# A minibinder for the Mycoplasmopsis agassizii ATP synthase epsilon chain

Target sequence: MARTTRLTITTPEGVFFDDQVDIVTIRTSLGDLGLLANMEETIADLVISELHINHINTPKHRSVAIDSGIVYVKKDQITIVTSAAEFSENINIERARLAQDQAQKALNDLRRQGTIDSEQEARLKRSINRLKIASNKH

Starting binder: EESEEAKKRRESLRTFLELFLILVSRLERGSSGGTIIVVSRTSIREIASPLLEWIEILRKKGDLSEKEFEELKELVSEFR

Here is the predicted structure of the unmutated complex.
Amino acid sequence: MARTTRLTITTPEGVFFDDQVDIVTIRTSLGDLGLLANMEETIADLVISELHINHINTPKHRSVAIDSGIVYVKKDQITIVTSAAEFSENINIERARLAQDQAQKALNDLRRQGTIDSEQEARLKRSINRLKIASNKH
Amino acid sequence: EESEEAKKRRESLRTFLELFLILVSRLERGSSGGTIIVVSRTSIREIASPLLEWIEILRKKGDLSEKEFEELKELVSEFR
Repeated sequence: MARTTRLTITTPEGVFFDDQVDIVTIRTSLGDLGLLANMEETIADLVISELHINHINTPKHRSVAIDSGIVYVKKDQITIVTSAAEFSENINIERARLAQDQAQKALNDLRRQGTIDSEQEARLKRSINRLKIASNKH
Repeated sequence: EESEEAKKRRESLRTFLELFLILVSRLERGSSGGTIIVVSRTSIREIASPLLEWIEILRKKGDLSEKEFEELKELVSEFR
């Protein structure tokens, strides 16, 4: 008897995903976690990574390029807030490569000025992550 | 009059902020009370920056008053 739990993924534009799932696999700063029904109350960070909805190699599996954020598990509900989310099949490789180039150029310019810009570093990490995820969906 | 999209954006911000404050509070106190905490201390800055960006987006869209914007910006900026 399979138990499901509710997953809600929210971005600045609103709800990205809201449905029942078998498992969510995330990456935290301290390692990977599988999130299931009937878990103890848990709070974790998300790093820029690939999030897996349901079990890999099953028909219900979805892969998501996820940004930094927070995961909160309580009462059979998994709540994720993140600055951006995109299903792997929707990633445009050319657009992601252009974003990578733009962020790298901006960081190079700021480093010549002796400036650190965490926003541009995050944009670079986001683009690299999306390129990696898109190349693997073959 | 606030649109349905603006209501959703404000609700999303409220959710993010609530979780952020829970996370910060739990990092200072540890895992008392049965809550499992899976986060490193260095992750706070990486979360605070996108939250500030999110607050800016809502300000530019008119979803926040100037007073709300300044209060939220000051609150989150302490963690960068």

All structures and effects on binding described here were computed, and none has been tested experimentally.

## The helices and the paired strand

The first variant was I22K+E53S. Binder Ile22, in helix 1, lay against target Ile43, and Glu53, in helix 2, sat near the target's like-charged Glu119. In the models, this variant seemed to bind about as strongly as the starting design, which was kept. Lys22 touched target Ile43 and Tyr72, suggesting that lysine's carbon chain could stand in for isoleucine. Ser53 made no lasting contact.

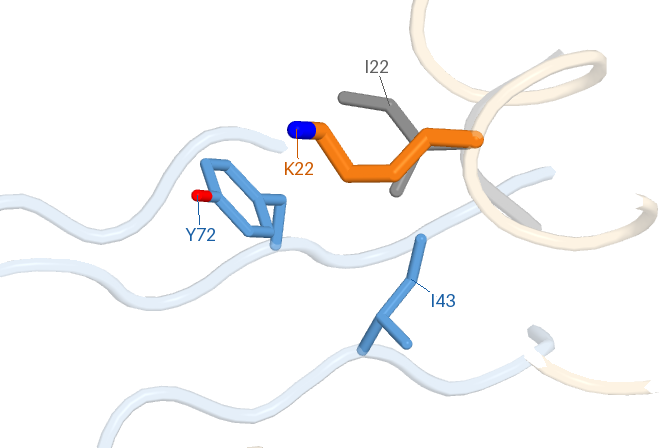
I22K beside target Ile43 and Tyr72, with the old side chain gray, the new one orange and target residues blue. Each close-up shows one of several predicted models, with close polar atoms joined by dashes; the text goes by what most predictions agree on, which may be fewer bonds.

R26P+V38I+I47F changed Arg26, which formed a salt bridge with target Glu41; Val38, a strand residue resting on target Thr28, Leu30 and Ala44; and Ile47, which met target Ile70. It rendered the binder far less potent in the prediction. Ile38 and Phe47 gained contacts, but the salt bridge vanished. Proline may also have distorted helix 1, whose Thr15 and Leu19 left target Val81.

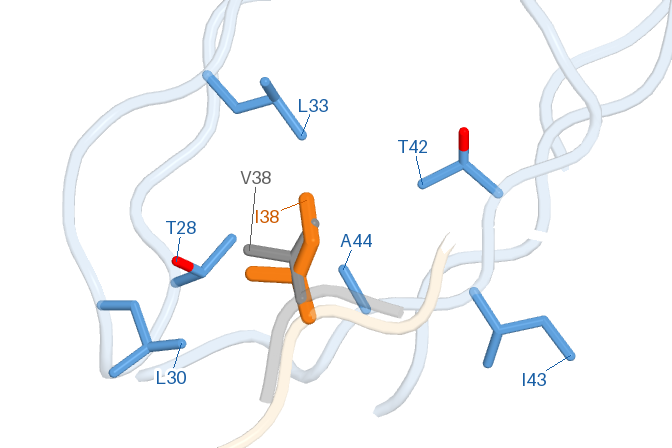
V38I near target Thr28, Leu30 and Ala44.

V38K changed Val38 alone, whose backbone hydrogen-bonded to target Ile43 and Asp45. There was reason to expect stronger binding, and this became the best design so far. Lys38 kept the backbone pairing and the Ala44 contact, exchanging target Thr28 and Leu30 for Leu33. Its length perhaps let it cover nonpolar surface while leaving its charge in water.

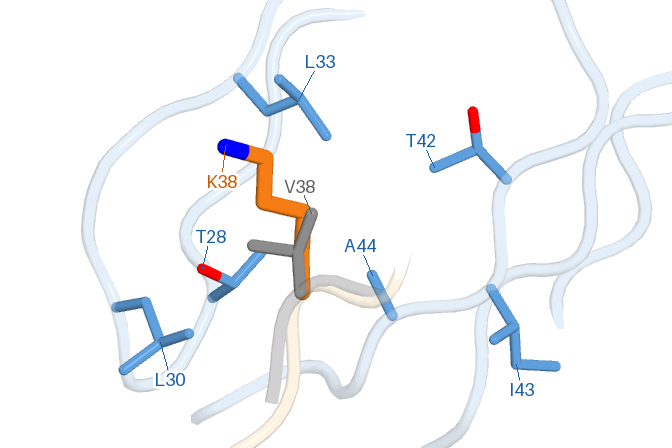
V38K near target Leu30, Leu33 and Ala44.

## Helix 1 and the hydrophobic patch

R26H replaced the arginine that paired with target Glu41 and now also leaned on Ile43. Predicted affinity was diminished versus the best design so far. His26 held neither contact, and binder Leu23 lost target Ile70. Histidine, shorter and mostly uncharged, probably could not engage the glutamate.

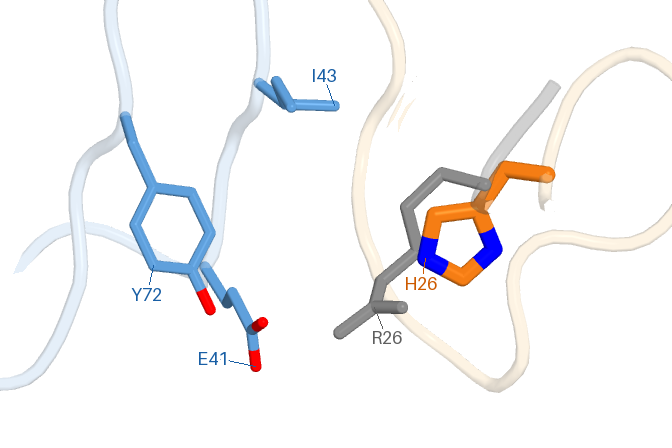
R26H near target Glu41, Ile43 and Tyr72.

L19I altered a leucine nestled among target Ile70, Tyr72, Thr79 and Val81. The modeled variant seemed to bind less strongly than the best design so far. Ile19 missed Val81, and binder Phe20 and Leu23 came away from target Ile70. Branching close to the backbone may have changed how the helix sat on this patch.

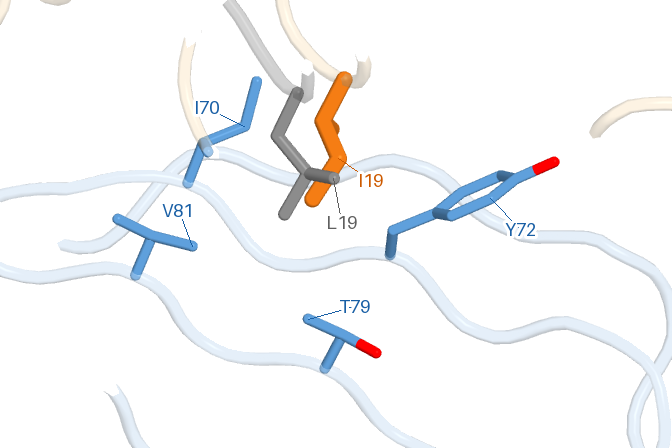
L19I among target Ile70, Tyr72, Thr79 and Val81.

F16Y added a hydroxyl to the ring covering target Ile70 and Val81. It left the binder neither more nor less potent in the prediction and was not kept. Tyr16 held Val81 and traded Ile70 for target Thr82, so the site apparently allowed an aromatic ring some freedom.

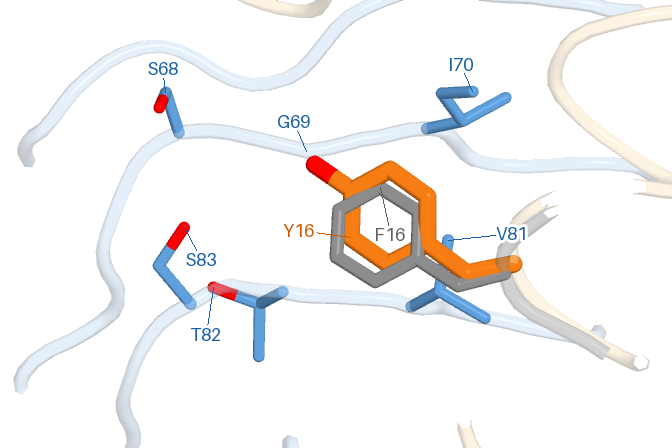
F16Y near target Ile70, Val81 and Thr82.

F16E+L23I+I36R replaced Phe16, along with Leu23, which touched target Ile43 and Ile70, and Ile36, which touched target Glu40 and Thr42 from the paired strand. There was reason to expect much weaker binding. No reliable bound arrangement emerged. A charge on the hydrophobic patch at position 16 was a plausible cause, though the substitutions were not separated.

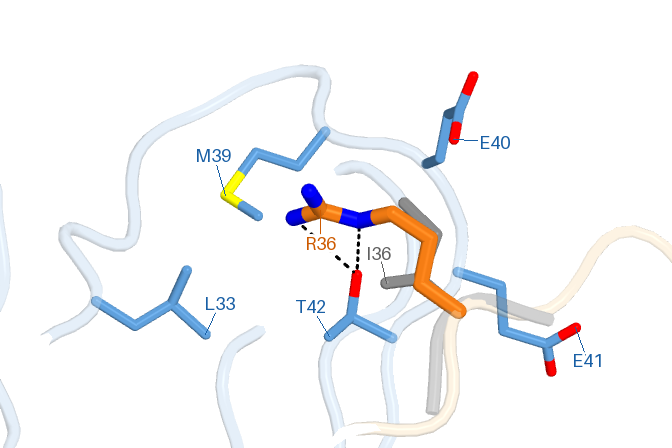
I36R near target Glu40, Glu41 and Thr42.

L23M+I57L changed Leu23, on target Ile43 and Ile70, and Ile57, a helix 2 residue with no persistent target contact. Computed affinity improved, making this the best design so far. Met23 kept leucine's partners, while Leu57 grazed target Pro12. Flexible methionine may have fitted the patch more closely, but either substitution could have supplied the gain.

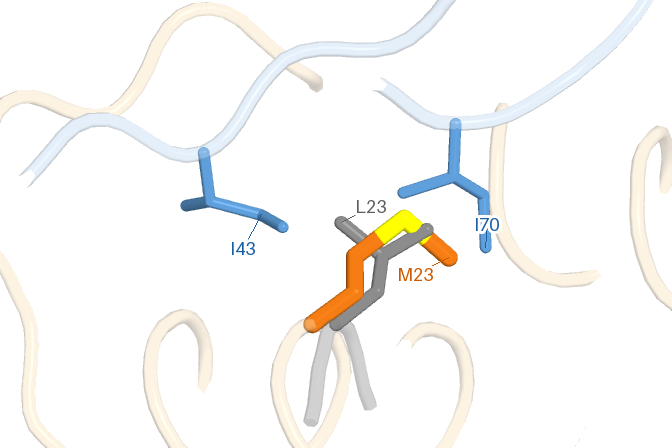
L23M against target Ile43 and Ile70.

## The polar margins

R26Y+S32P+T35V replaced Arg26 and the loop residue Thr35, both polar partners of target Glu41, and Ser32, which stood clear of the target. Modeled binding seemed about as strong as that of the best design so far, which was unchanged. Tyr26 hydrogen-bonded to Glu41, Val35 only rested against it, and Pro32 stayed clear. Tyrosine's hydroxyl may have compensated for the lost salt bridge.

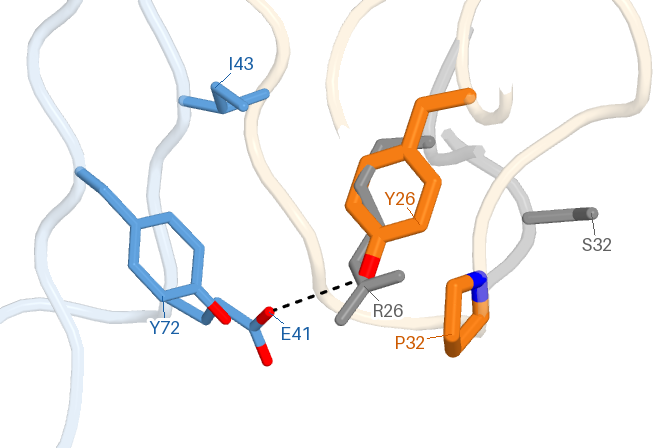
R26Y and S32P, with target Glu41, Ile43 and Tyr72.

R9Y changed a helix 1 arginine that only brushed target Pro12 and Glu13. The substitution was predicted to render the binder far less potent. Tyr9 packed against both residues, while binder Ile36 lost target Glu40. A positive charge near Glu13 may have mattered, but the contacts did not explain so large a drop.

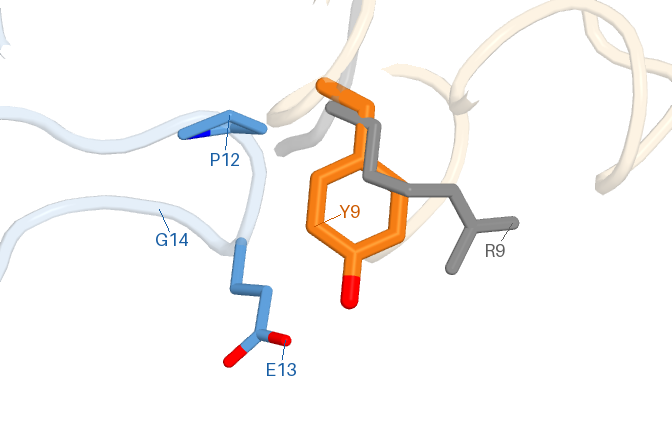
R9Y beside target Pro12, Glu13 and Gly14.

I36T put a smaller, polar residue where the strand lay against target Glu40 and Thr42. There was reason to expect weaker binding. Thr36 preserved the backbone pairing with target Glu41 and Ile43 and the Thr42 contact, and it hydrogen-bonded to Glu40. In this background, that bond apparently did not repay the lost nonpolar packing.

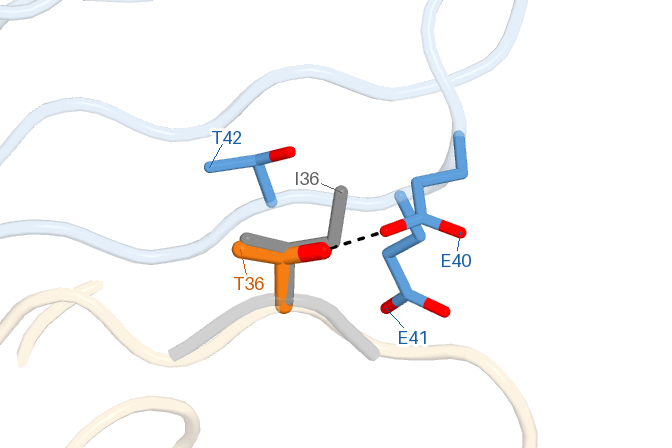
I36T beside target Glu40, Glu41 and Thr42.

T15A+F20M+R26S altered Thr15 on target Val81, Phe20 on Ile70, and Arg26 on Glu41 and Ile43. Predicted affinity was greatly diminished. Met20 still met Ile70, but Ala15 and Ser26 scarcely reached the target, and both the salt bridge and binder Thr35's hydrogen bond to Glu41 disappeared. These losses probably added up.

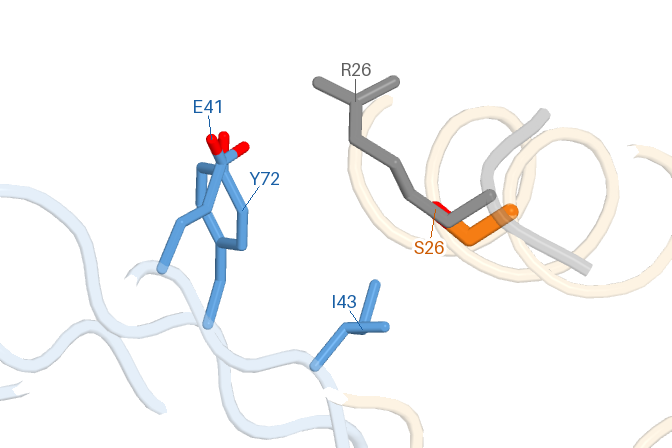
R26S near target Glu41, Ile43 and Tyr72.

## Packing around target Ile43 and Ile70

I37W enlarged a strand residue that rested on target Ile43. The variant seemed, in the models, to bind less strongly than the best design so far. Trp37 still touched Ile43, but binder Phe20 lost target Ile70 and binder Val39 lost target Asp45. The bulky ring may have displaced its neighbors.

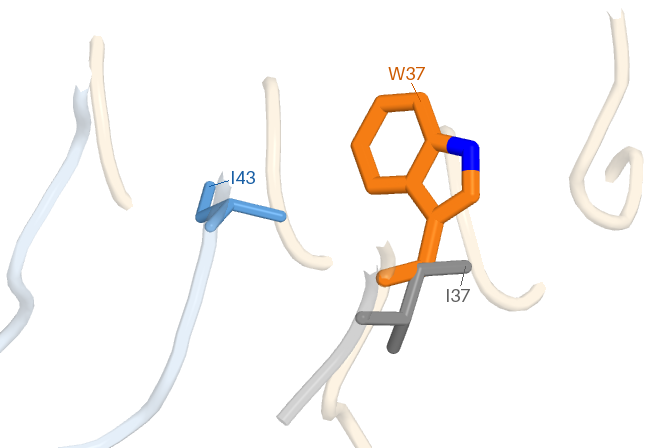
I37W against target Ile43.

F20V+I37K+S43M changed Phe20 on target Ile70, Ile37 on target Ile43, and the helix 2 residue Ser43, which hydrogen-bonded to target Asp45. It rendered the binder far less potent by prediction. The complex could not be modeled with confidence. Shrinking a hydrophobic residue, charging another and removing a hydroxyl could each have contributed.

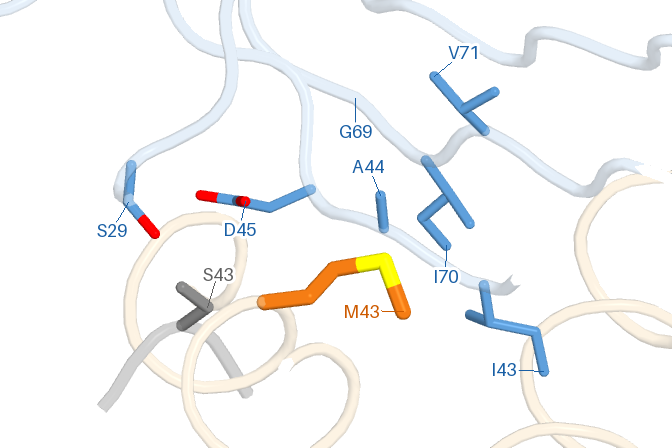
S43M near target Ser29, Asp45 and Ile70.

L19V+M23V+V39N replaced Leu19 and Met23 on the hydrophobic patch and Val39, a loop residue against target Ala44 and Asp45. There was reason to expect much weaker binding. Val19 lost target Tyr72 and Thr79, Val23 lost Ile70, and Asn39 lost Ala44. Binder Lys38 also gave up its backbone bond to Asp45. The valines were probably too short to fill the patch.

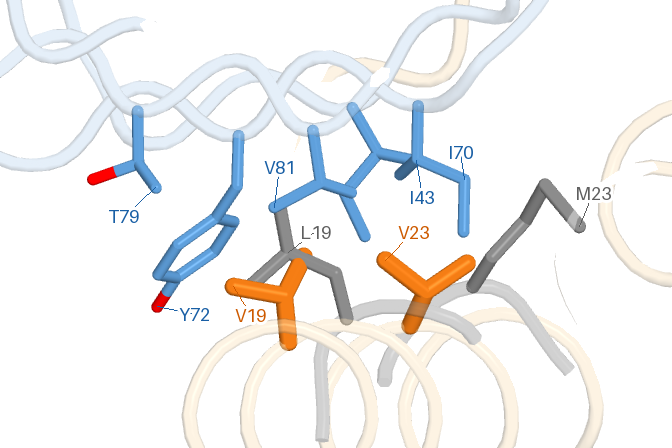
L19V and M23V, with target Ile43, Ile70, Tyr72, Thr79 and Val81.

L19Y+F20W+S43G enlarged Leu19 and Phe20, both on target Ile70, and removed the Ser43 side chain that bonded to target Asp45. Computed affinity fell far below that of the best design so far. Tyr19 missed target Val81, Trp20 hardly touched Ile70, and Gly43 lacked the hydrogen bond. Binder Ser12 also left the target's Thr11–Gly14 turn, suggesting that the larger rings had shifted helix 1.

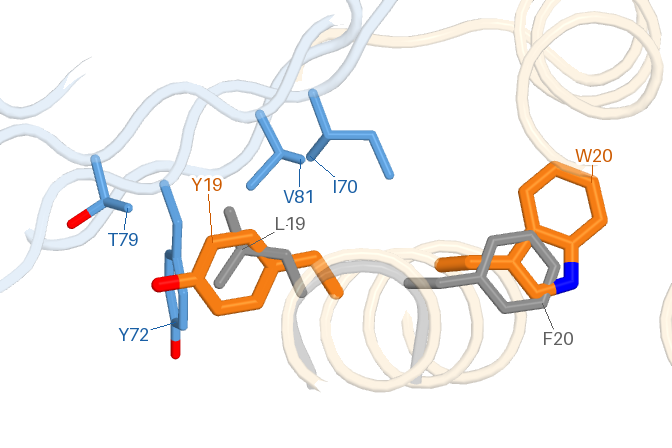
L19Y and F20W, with target Ile70, Tyr72, Thr79 and Val81.

S12T+F16Y+L19M changed Ser12, which hydrogen-bonded to the backbone of target Thr11 and Gly14, together with Phe16 and Leu19 on Ile70 and Val81. The modeled variant seemed to bind far less strongly. Thr12 bonded to the target's Pro12 backbone instead, while Tyr16 added target Thr82 and Met19 added Val71. Since F16Y alone had been tolerated earlier, suspicion fell on the rearranged hydrogen bonds or the fit of methionine.

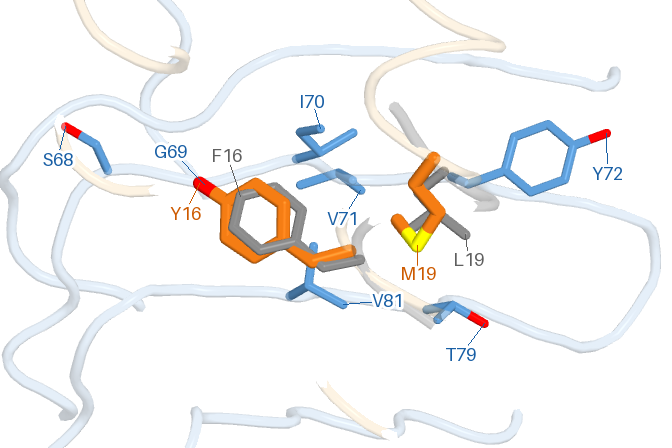
L19M and F16Y near target Ile70, Val71, Tyr72 and Val81.

## Helix 2 and the contacts with target Glu40 and Glu41

I36T+P50V+E53N changed Ile36, on target Glu40 and Thr42, and two helix 2 residues: Pro50, which grazed target Ser83, and Glu53, near target Glu119. It rendered the binder more potent in the prediction and became the best design so far. Thr36 again bonded to Glu40, Val50 brushed target Ser68 and Ser83, and Asn53 had no lasting contact. Binder Arg9 formed a salt bridge with target Glu13. Because I36T alone had been unfavorable, the gain presumably depended on the helix 2 substitutions, perhaps through a more regular helix or reduced charge repulsion.

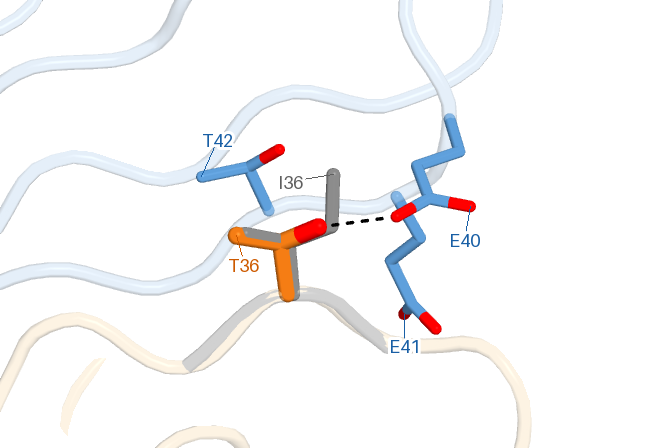
I36T near target Glu40, Glu41 and Thr42.

E11A+T35V replaced Glu11, a helix 1 residue without a steady target partner, and Thr35, which hydrogen-bonded to target Glu41. There was reason to expect neither stronger nor weaker binding, and the variant was not kept. Ala11 stayed clear of the target, and Val35 touched Glu41 without the hydrogen bond, which therefore seemed dispensable.

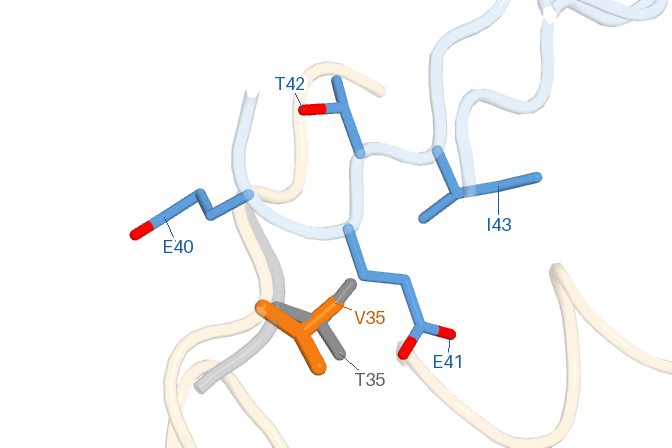
T35V near target Glu40, Glu41, Thr42 and Ile43.

## The interface as a whole

The best design overall carried L23M+I36T+V38K+P50V+E53N+I57L. It had a confidently modeled interface and was predicted to bind far more strongly than the starting binder.

Final binder: EESEEAKKRRESLRTFLELFLIMVSRLERGSSGGTTIKVSRTSIREIASVLLNWIELLRKKGDLSEKEFEELKELVSEFR

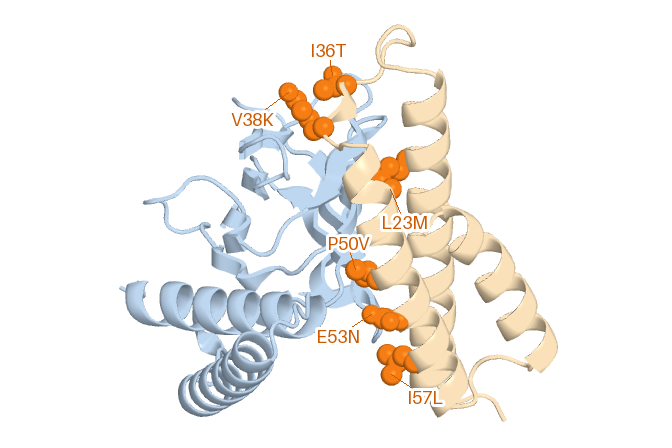
The final complex, with the target pale blue, the binder pale orange and the substituted side chains as orange spheres.

The predictions favored a close-fitting hydrophobic helix face over target Ile43, Ile70, Tyr72, Thr79 and Val81. On the binder, that meant phenylalanine or tyrosine at 16, leucine at 19, phenylalanine at 20 and methionine at 23, the last introduced only alongside Leu57. Every variant that replaced Leu19 or Phe20 fared worse, although only L19I isolated the effect.

Beside this patch, the models favored a binder strand paired through the backbones of residues 36 and 38 with target Glu41, Ile43 and Asp45. Isoleucine suited position 37 better than tryptophan, and lysine suited 38 better than valine. Threonine at 36 was favored only in company with Val50 and Asn53.

At the margins, the preferred binder had Arg9 facing target Glu13, Ser12 bonded to the Thr11–Gly14 turn, Ser43 facing Asp45, and a long side chain at 26, arginine or possibly tyrosine, able to bond with Glu41. The predictions argued against short residues at 26, tyrosine at 9, and combinations that put charge, oversized rings or undersized side chains on the hydrophobic patch, and extra contacts alone were no guarantee of stronger predicted binding.